# Mutations at an antibody Fv interface with a Streptomyces STAS domain-containing protein

Target, a STAS domain-containing protein from Streptomyces: MTAHPPGDGLTVTTPDRRTAHLHLSGELDHTTAEELLAAALQQIAAQPHLRDLHLDCAHVRACDPMGLSLLLALHRRTSAAGIHLHLDARPPAMDRLLTVTGTLTHLTSPPGEQGTVPAG

Starting Fv, numbered sequentially along each chain: VH: QVHLVQSGSELKKPGASVKVSCKASGYFIINPFIKWVRQAPGQGLEWMGWIFPDDGETAYAQGFTGRFVFSLDTSVDTAFLEISSLKTEDTGIYYCATLGAVPESDSTGTLRYKGVWGRGTLVTVSS VL: QSVLTQPPSASGTPGQSVNISCSGSSSNIGVSSVYWYQQLPGTAPKLLIYRNNITASGVPDRFSGSKSDTSASLAISGLRSEDEADYYCATTDASTGVLLFGGGTKLTVL

The two are predicted to dock like this:
């Protein structure tokens, strides 16, 4: 049984060989986004059949514009690998940031779909 | 397991340039951000900025946007800091640092990072 | 430029607990993660705490971090002579994206 701890941190679960979940909590700024990027890239390298990478954002307390820039970098890396990035359970503040910046559709698009999002 | 190996001490005159290297070695699955930090003699730490090896993107802290340039040679896993038009106030120890290591899972499944710092490069600028 | 304020010094005796404070603002500590670093004399800094309260790998659990409002604290329990070092808090200024260090606290173990 895998626990999902409520405190600050980053945990990983792999429900099957095509799916990985990263469970985020705390602030998402460019330093914690570095931690997120490292964990995600490790999953991509370790799982050759990975198709879906889920970021569970339910416990994210804050996200700043620098954190957004690094999510765009993660999206580039998952798309290059043919992996669909999912931003699950986004808090309202995160949704507002992504909507206002015009990045929501891009960050949630499957690989190979149109790339109309402005460069960061 | 991951180490950041920095180049040796430098003694320079005002107006010269210096290039400090920071080579990543050891087991290295990922190329996270390389951060640069300055420490003047007897002073605290100052973040200078970072470079992202994935695409070469850089960011510089206020006060470091002119004479300071971060670069990479990914073929040898080495980051560089170049300082031009050296001034005596540039004297200090220059560190590179990264998250860098494979994270470890604790008993609750939480990933924990160690962080890795180079040993520092002393740059002395004197006339 | 934003400032993180730490006491310049702190002291304790072996076996006691000590807290080192870090005061910031709503644009930095109030909304950004706090990090703590230890710098032993003559050495490179070492990461102790990241994301406010997560102990870095290999750091004893007698080191702990917390934050409340616009302030953060590093707690060291069971103080030992090898804890004598400089301690720095760090965070991001959310308005500029700039990383900041506090001025540092020299801890003396008497």
């Amino acid at each position: 049984m895998t626990a999902h701890p409520p405190g600050d941190g980053l945990t990983v679960t792999t429900p099957d060989r095509r799916t990985a979940h990263l469970h985020l909590s705390g602030e998402l700024d460019h330093t914690t986004a570095e931690e997120l990027l490292a964990a995600a890239l490790q999953q991509i390298a370790a799982q050759p059949h990975l198709r879906d990478l889920h970021l569970d954002c339910a416990h994210v307390r804050a996200c700043d514009p620098m954190g957004l820039s690094l999510l765009l970098a993660l999206h580039r890396r998952t798309s290059a690998a043919g992996i669909h990035l999912h931003l699950d359970a986004r808090p309202p503040a995160m949704d507002r940031l992504l909507t206002v910046t015009g990045t929501l559709t891009h960050l949630t698009s499957p690989p190979g779909e149109q790339g109309t999002v402005p460069a960061g | 397991q991951v180490h950041l190996v920095q180049s040796g001490s430098e003694l320079k005159k005002p107006g010269a340039s210096v290039k400090v290297s920071c080579k990543a070695s050891g087991y290295f699955i990922i190329n996270p951000f390389i951060k640069w930090v300055r420490q003047a003699p007897g002073q605290g730490l100052e973040w200078m900025g970072w470079i992202f090896p994935d695409d070469g993107e850089t960011a510089y802290a206020q006060g470091f946007t002119g004479r300071f340039v971060f670069s990479l040679d990914t073929s040898v896993d080495t980051a560089f800091l170049e300082i031009s038009s050296l001034k005596t106030e540039d004297t200090g120890i220059y560190y590179c640092a990264t998250l860098g290591a494979v994270p470890e899972s604790d008993s609750t499944g939480t990933l924990r990072y160690k962080g890795v710092w180079g040993r520092g490069t002393l740059v002395t600028v004197s006339s | 430029q934003s400032v993180l304020t730490q006491p310049p010094s702190a002291s304790g005796t072996p076996g006691q607990s000590v807290n080192i404070s870090c005061s910031g603002s709503s644009s930095n500590i109030g909304v950004s993660s706090v990090y703590w670093y230890q710098q032993l004399p003559g050495t490179a800094p070492k990461l102790l705490i990241y994301r406010n309260n997560i102990t870095a790998s290999g750091v004893p659990d007698r080191f702990s971090g917390s934050k409340s409002d616009t302030s953060a604290s590093l707690a060291i329990s069971g103080l030992r002579s090898e804890d004598e070092a400089d301690y720095y808090c760090a965070t991001t200024d959310a308005s500029t994206g700039v990383l900041l260090f506090g001025g540092g606290t020299k801890l003396t173990v008497l």

Every statement about binding rests on how a predicted interface scores, and the structures too are computed rather than measured.

## Heavy CDR1, heavy CDR3 and the light-chain loops

Candidate 1 combines heavy P32D and heavy L111F, and scores below the starting design, which remains the incumbent. Heavy Pro32 originally rests against target Glu34, while heavy Leu111 contacts target Leu10, Val12 and Ala39 and forms a backbone hydrogen bond with Leu10. The candidate has no reliable pose. Repulsion between the new aspartate and target Glu34 is plausible, but neither mutation is tested alone.

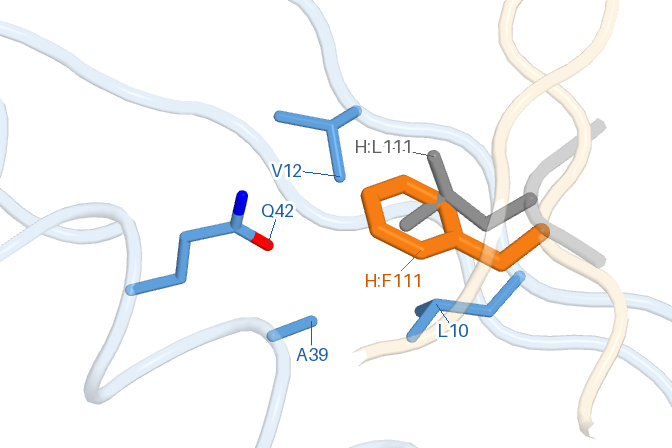
Heavy L111F near target Leu10, Val12, Ala39 and Gln42, with the old side chain gray, the new one orange and target residues blue. Dashes in these pictures mark polar contacts in a single prediction; only those that persist from model to model count as bonds in the text.

With heavy T108G and light S33I, candidate 2 also scores below the incumbent. Heavy Thr108 has no steady target contact, whereas light Ser33 hydrogen-bonds to target Glu27. Isoleucine's side chain cannot make that bond, and glycine may loosen heavy CDR3, although the new pose is too uncertain to confirm either effect.

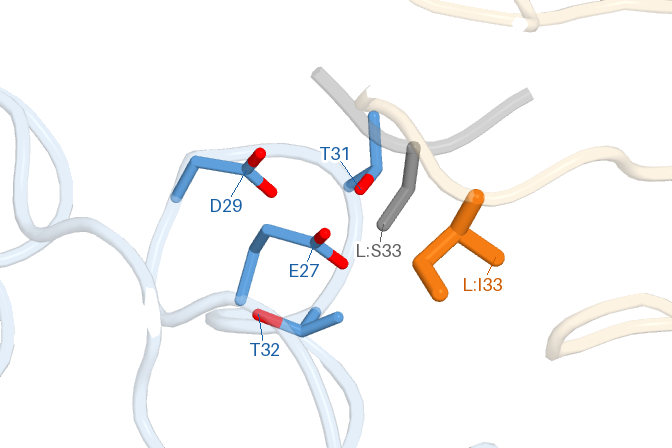
Light S33I beside target Glu27, Asp29, Thr31 and Thr32.

Heavy F33Y and light T92G put candidate 3 below the incumbent. Heavy Phe33 lies against target Glu34 and makes a backbone hydrogen bond to it, while light Thr92 grazes target Asp29, His30 and Thr31. The added hydroxyl may fit poorly, but without a dependable pose the cause stays open.

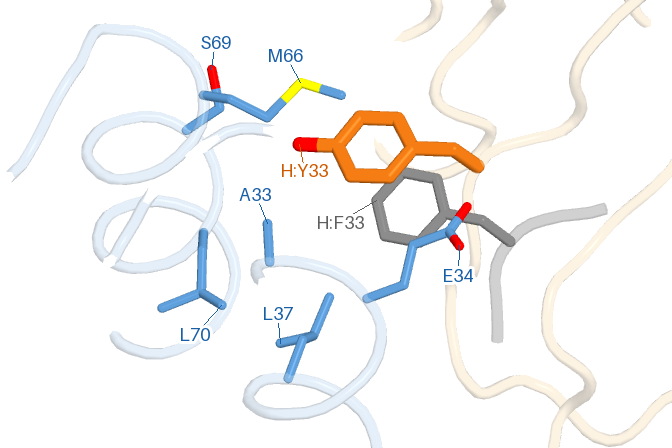
Heavy F33Y among target Glu34, Leu37, Met66 and Leu70.

Candidate 4, carrying heavy G100L and light I54Q, scores above the incumbent and replaces it. Heavy Leu100 just reaches target Ala38, and light Gln54 gives up a faint contact with target Asp8 and Gly9. Heavy Phe33, Lys35 and Ala101 gain packing against target Leu37, Glu34 and Ala38, respectively, while heavy Pro32 leaves target Glu34. Replacing a flexible glycine may help seat the loop on this helix, though the light mutation could also contribute.

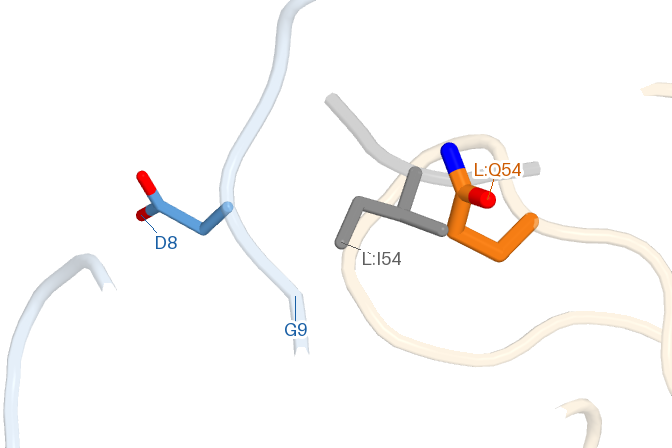
Light I54Q next to target Asp8 and Gly9.

## Heavy CDR1, heavy CDR2 and the target helices

Candidate 5 introduces heavy K35P and heavy G109L and scores far below the incumbent. Heavy Lys35 forms a salt bridge with target Glu34, and heavy Gly109 pairs backbone to backbone with target Val12. Proline removes the charge and may distort its strand, while leucine may crowd the backbone pairing. No trustworthy pose emerges to distinguish these possibilities.

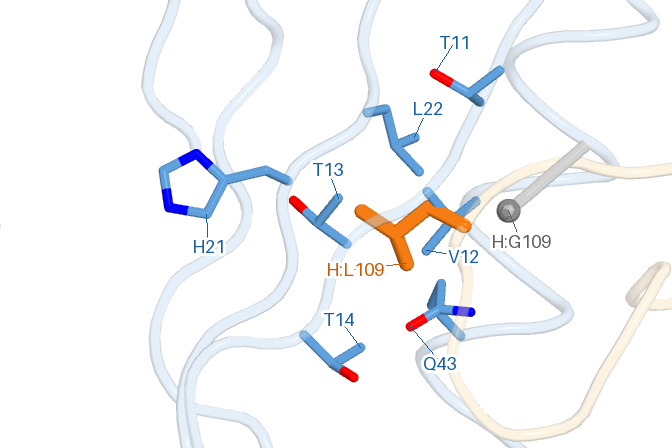
Heavy G109L, laid onto the earlier design's pose, near target Thr11, Val12, Thr13 and Leu22.

Heavy W50E with light Y50V leaves candidate 6 about level with the incumbent, and neither mutation is kept. Heavy Glu50 contacts and hydrogen-bonds to target His30, where the incumbent's tryptophan has no steady partner, and light Val50 sits more closely against target Glu35. Heavy Asp54 gains target Ala73, but heavy Phe52 loses target Leu37, so the changes may offset one another.

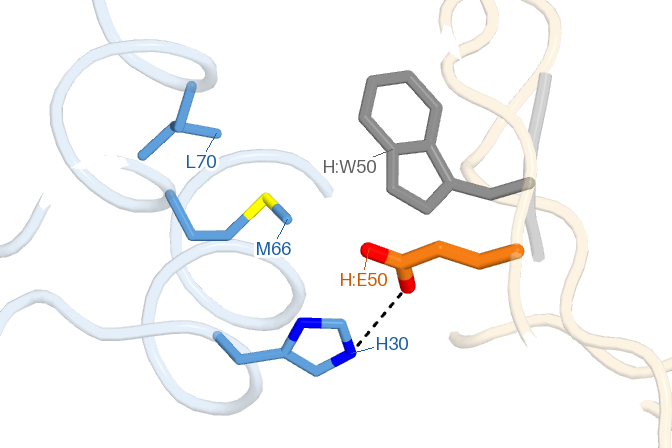
Heavy W50E facing target His30, Met66 and Leu70.

Candidate 7 pairs heavy K35S with heavy F52I and falls far below the incumbent. Serine cannot replace the salt bridge to target Glu34, and isoleucine removes the ring that covers target Leu37 and Ala73. The pose is unresolved, but a second large drop involving heavy Lys35 suggests that its charge matters.

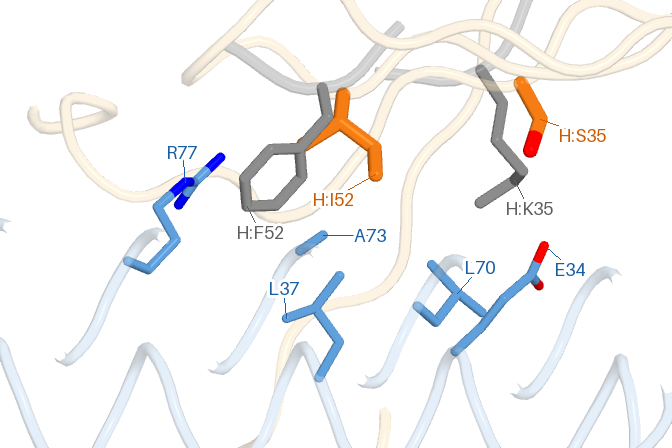
Heavy F52I and K35S with target Glu34, Leu37, Leu70, Ala73 and Arg77.

For candidate 8, heavy F52T and light Y35F give roughly the incumbent's score and are not adopted. Heavy Thr52 only brushes target Met66, in place of the ring's contacts with target Leu37 and Ala73. Light Phe35 trades packing against target Thr31 for a marginal contact with target Glu35. The heavy Phe52 ring seems dispensable here, which points further toward K35S as the problem in candidate 7.

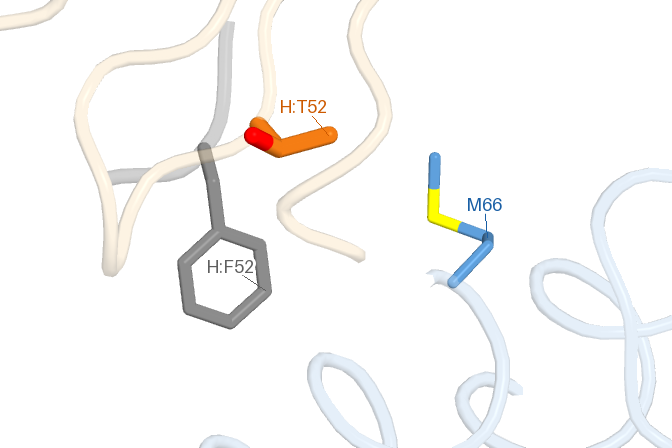
Heavy F52T near target Met66, with the old binder laid onto the new pose.

Candidate 9 brings heavy Y27K and heavy N31W, scores above the incumbent and takes its place. Heavy position 27 has no steady contact before or after. Heavy Asn31 makes a backbone hydrogen bond to target Arg77, whereas the tryptophan merely grazes target Leu37. Heavy Ala101 also loses target Ala39, and light Tyr35 loses target Thr31. These contacts do not explain the gain.

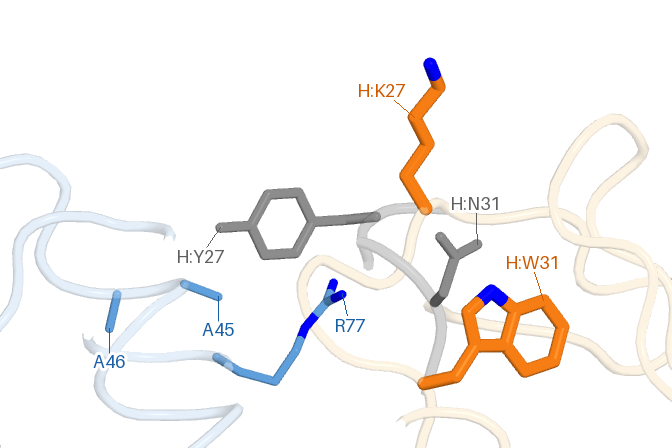
Heavy N31W and Y27K with target Ala45, Ala46 and Arg77.

Combining heavy F33Y and heavy K35I, candidate 10 scores far below the incumbent. Heavy Phe33 by now touches target Glu34, Leu37 and Met66, a partly nonpolar site that may disfavor a hydroxyl. Isoleucine at heavy position 35 offers bulk but no charge to pair with target Glu34. As with the other replacements of this lysine, the Fv cannot be placed with confidence.

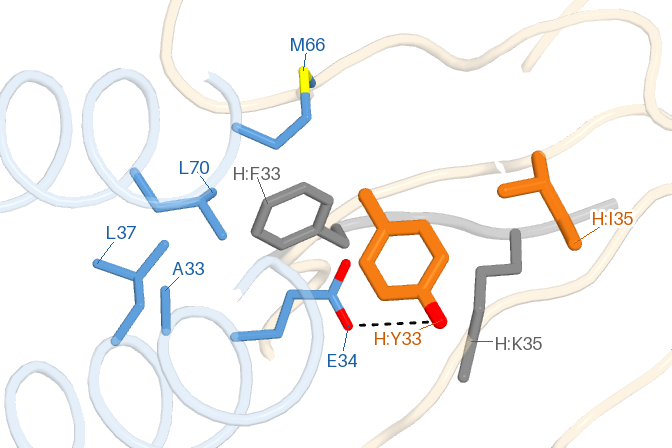
Heavy F33Y and K35I near target Glu34, Leu37, Met66 and Leu70.

## Heavy CDR3 and the surface around target Val12 and Glu35

Heavy I30L and heavy L111F lift candidate 11 above the incumbent, and both are carried forward. Heavy Phe111 keeps the leucine's contacts with target Val12 and Ala39 and adds target Leu10, suggesting that the ring fills this hydrophobic patch better. Heavy position 30 moves from target Leu41 and Arg77 to Ala45, while heavy Pro32 gains target Glu34, Leu37 and Ala38. Either mutation may contribute, but the result casts suspicion on P32D in candidate 1.

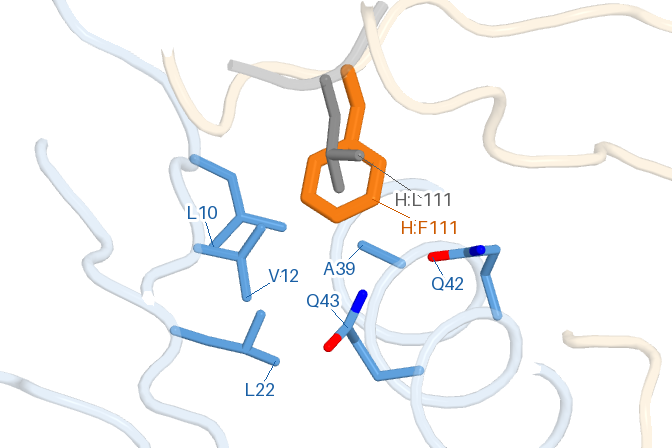
Heavy L111F among target Leu10, Val12, Leu22 and Ala39.

Candidate 12, with heavy F111A and heavy Y113F, scores below the incumbent. Heavy Ala111 touches target Leu10 and gains a backbone hydrogen bond with it, but no longer reaches target Val12 or Ala39. Heavy Phe113 spreads onto target Leu10 and Ala39 yet loses the tyrosine's hydrogen bond to the backbone of target Glu35. The new contacts apparently do not repay these losses.

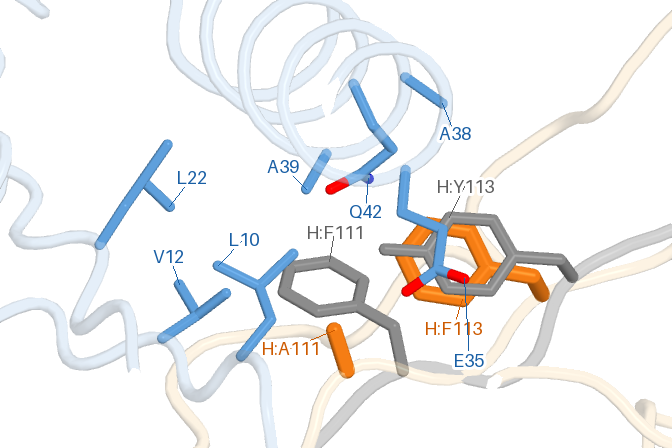
Heavy Y113F and F111A with target Leu10, Val12, Glu35, Ala38 and Ala39.

Candidate 13 carries heavy P103G and light Y50E and roughly ties the incumbent, which stays. Glycine gives up most of the proline's contact with target Gln42, and light Glu50 puts a negative charge near target Glu35. The pose shifts: heavy Trp50 gains target Glu34 and Leu70, while heavy Ile29 and Pro32 lose backbone hydrogen bonds to target Arg77. The tryptophan's contacts may compensate for the rest.

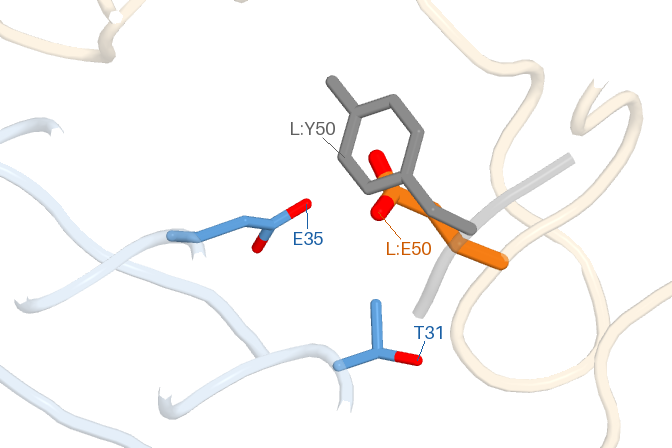
Light Y50E near target Thr31 and Glu35, with the old binder laid onto the new pose.

## The heavy loops at target Arg77, Val12 and Glu34

With heavy P53T and light Y50Q, candidate 14 scores above the incumbent and succeeds it. Heavy Thr53 hydrogen-bonds to target Arg77, which proline only skims, so a small polar side chain may suit this site. Light Gln50 makes less contact with target Glu35 than tyrosine does. Elsewhere, heavy Trp47 gains target His30 and Met66, and heavy Trp50 hydrogen-bonds to target Glu34 as heavy Pro32 leaves it. The gain cannot be assigned to one mutation.

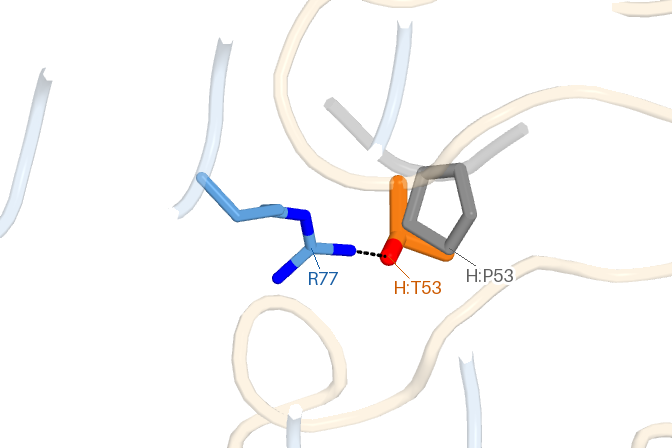
Heavy P53T beside target Arg77.

Heavy I29S and heavy F111A place candidate 15 below the incumbent. Heavy Ser29 preserves the backbone hydrogen bond to target Arg77, which needs no particular side chain. Heavy Ala111 again bonds to the backbone of target Leu10 while losing target Val12 and Ala39, making the missing ring the likelier cause.

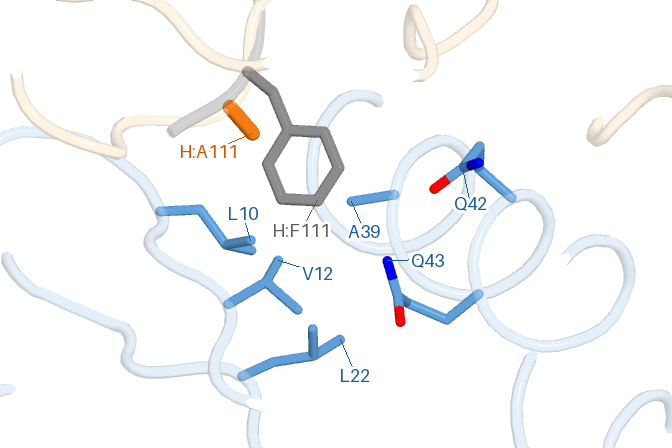
Heavy F111A near target Leu10, Val12, Leu22 and Ala39.

Candidate 16 joins heavy W31I to heavy F111L and scores below the incumbent. Heavy Ile31 retains the backbone hydrogen bond that the incumbent's tryptophan now makes to target Arg77. Heavy Leu111 touches the same target residues as phenylalanine and adds a backbone bond to target Leu10, so the local contacts do not explain the drop. It may reflect leucine's smaller surface, or the loss of heavy Trp47's contact with target Met66 and heavy Trp50's hydrogen bond to target Glu34.

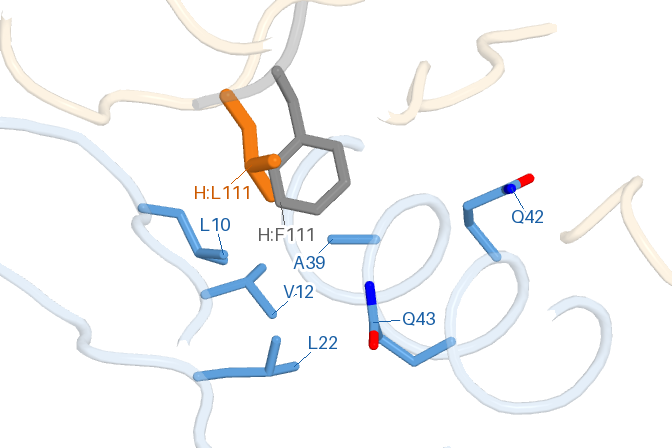
Heavy F111L near target Leu10, Val12, Leu22 and Ala39.

In candidate 17, heavy F33Q and light Y35F yield a score below the incumbent's. Heavy Gln33 stays against target Glu34 and adds hydrogen bonds to it and to target His30, but heavy Trp50 loses its hold on target Glu34 and heavy Trp47 leaves target Met66. Light Phe35 keeps target Thr31 while losing the tyrosine's packing and hydrogen bond with target Glu35. That bond is absent from the incumbent that candidate 8 faces, which may explain why Y35F is tolerated there.

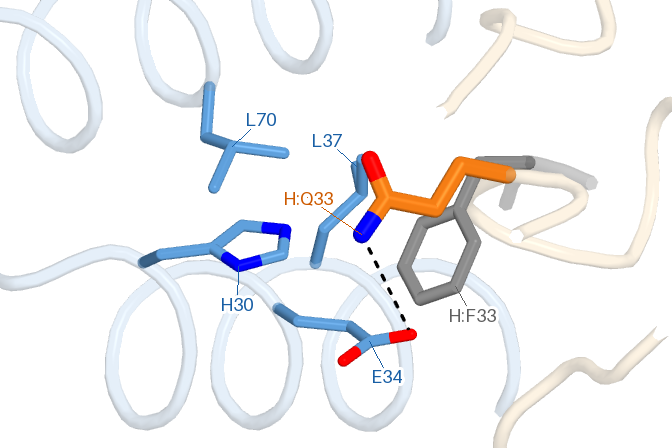
Heavy F33Q with target His30, Glu34, Leu37 and Leu70.

## The whole interface

Candidate 14 is the best design overall, scoring far above the start with a confidently predicted interface. It carries heavy Y27K, I30L, N31W, P53T, G100L and L111F, together with light Y50Q and I54Q.

Final Fv: VH: QVHLVQSGSELKKPGASVKVSCKASGKFILWPFIKWVRQAPGQGLEWMGWIFTDDGETAYAQGFTGRFVFSLDTSVDTAFLEISSLKTEDTGIYYCATLLAVPESDSTGTFRYKGVWGRGTLVTVSS VL: QSVLTQPPSASGTPGQSVNISCSGSSSNIGVSSVYWYQQLPGTAPKLLIQRNNQTASGVPDRFSGSKSDTSASLAISGLRSEDEADYYCATTDASTGVLLFGGGTKLTVL

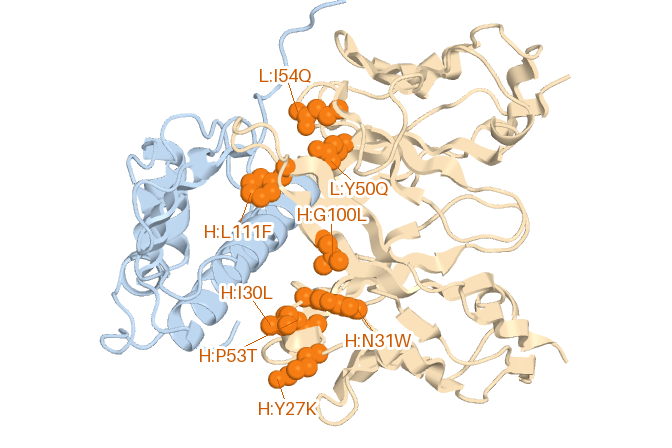
The final complex, with the target pale blue, the binder pale orange and side chains that differ from the start as orange spheres.

The predictions most clearly favor lysine at heavy position 35, opposite target Glu34, and phenylalanine at heavy position 111, over target Leu10, Val12 and Ala39. Both preferences recur, although always in paired mutations. At target Glu35, the favored design keeps a salt bridge from light Arg51 and hydrogen bonds from light Tyr35 and heavy Tyr113. It meets target Arg76 with the acidic heavy Asp54 and Asp55, and target Arg77 with the polar heavy Thr53 and the heavy CDR1 backbone. The rings of heavy Pro32, Phe33, Trp47 and Trp50 cover the helical face.

The predictions argue against replacing heavy Lys35 or shrinking heavy Phe111 and, less firmly, against an acid at heavy position 32 or added polarity at heavy position 33. Heavy positions 50 and 52 and light position 50 appear more permissive. New hydrogen bonds do not reliably improve predicted binding when established packing is lost along the way.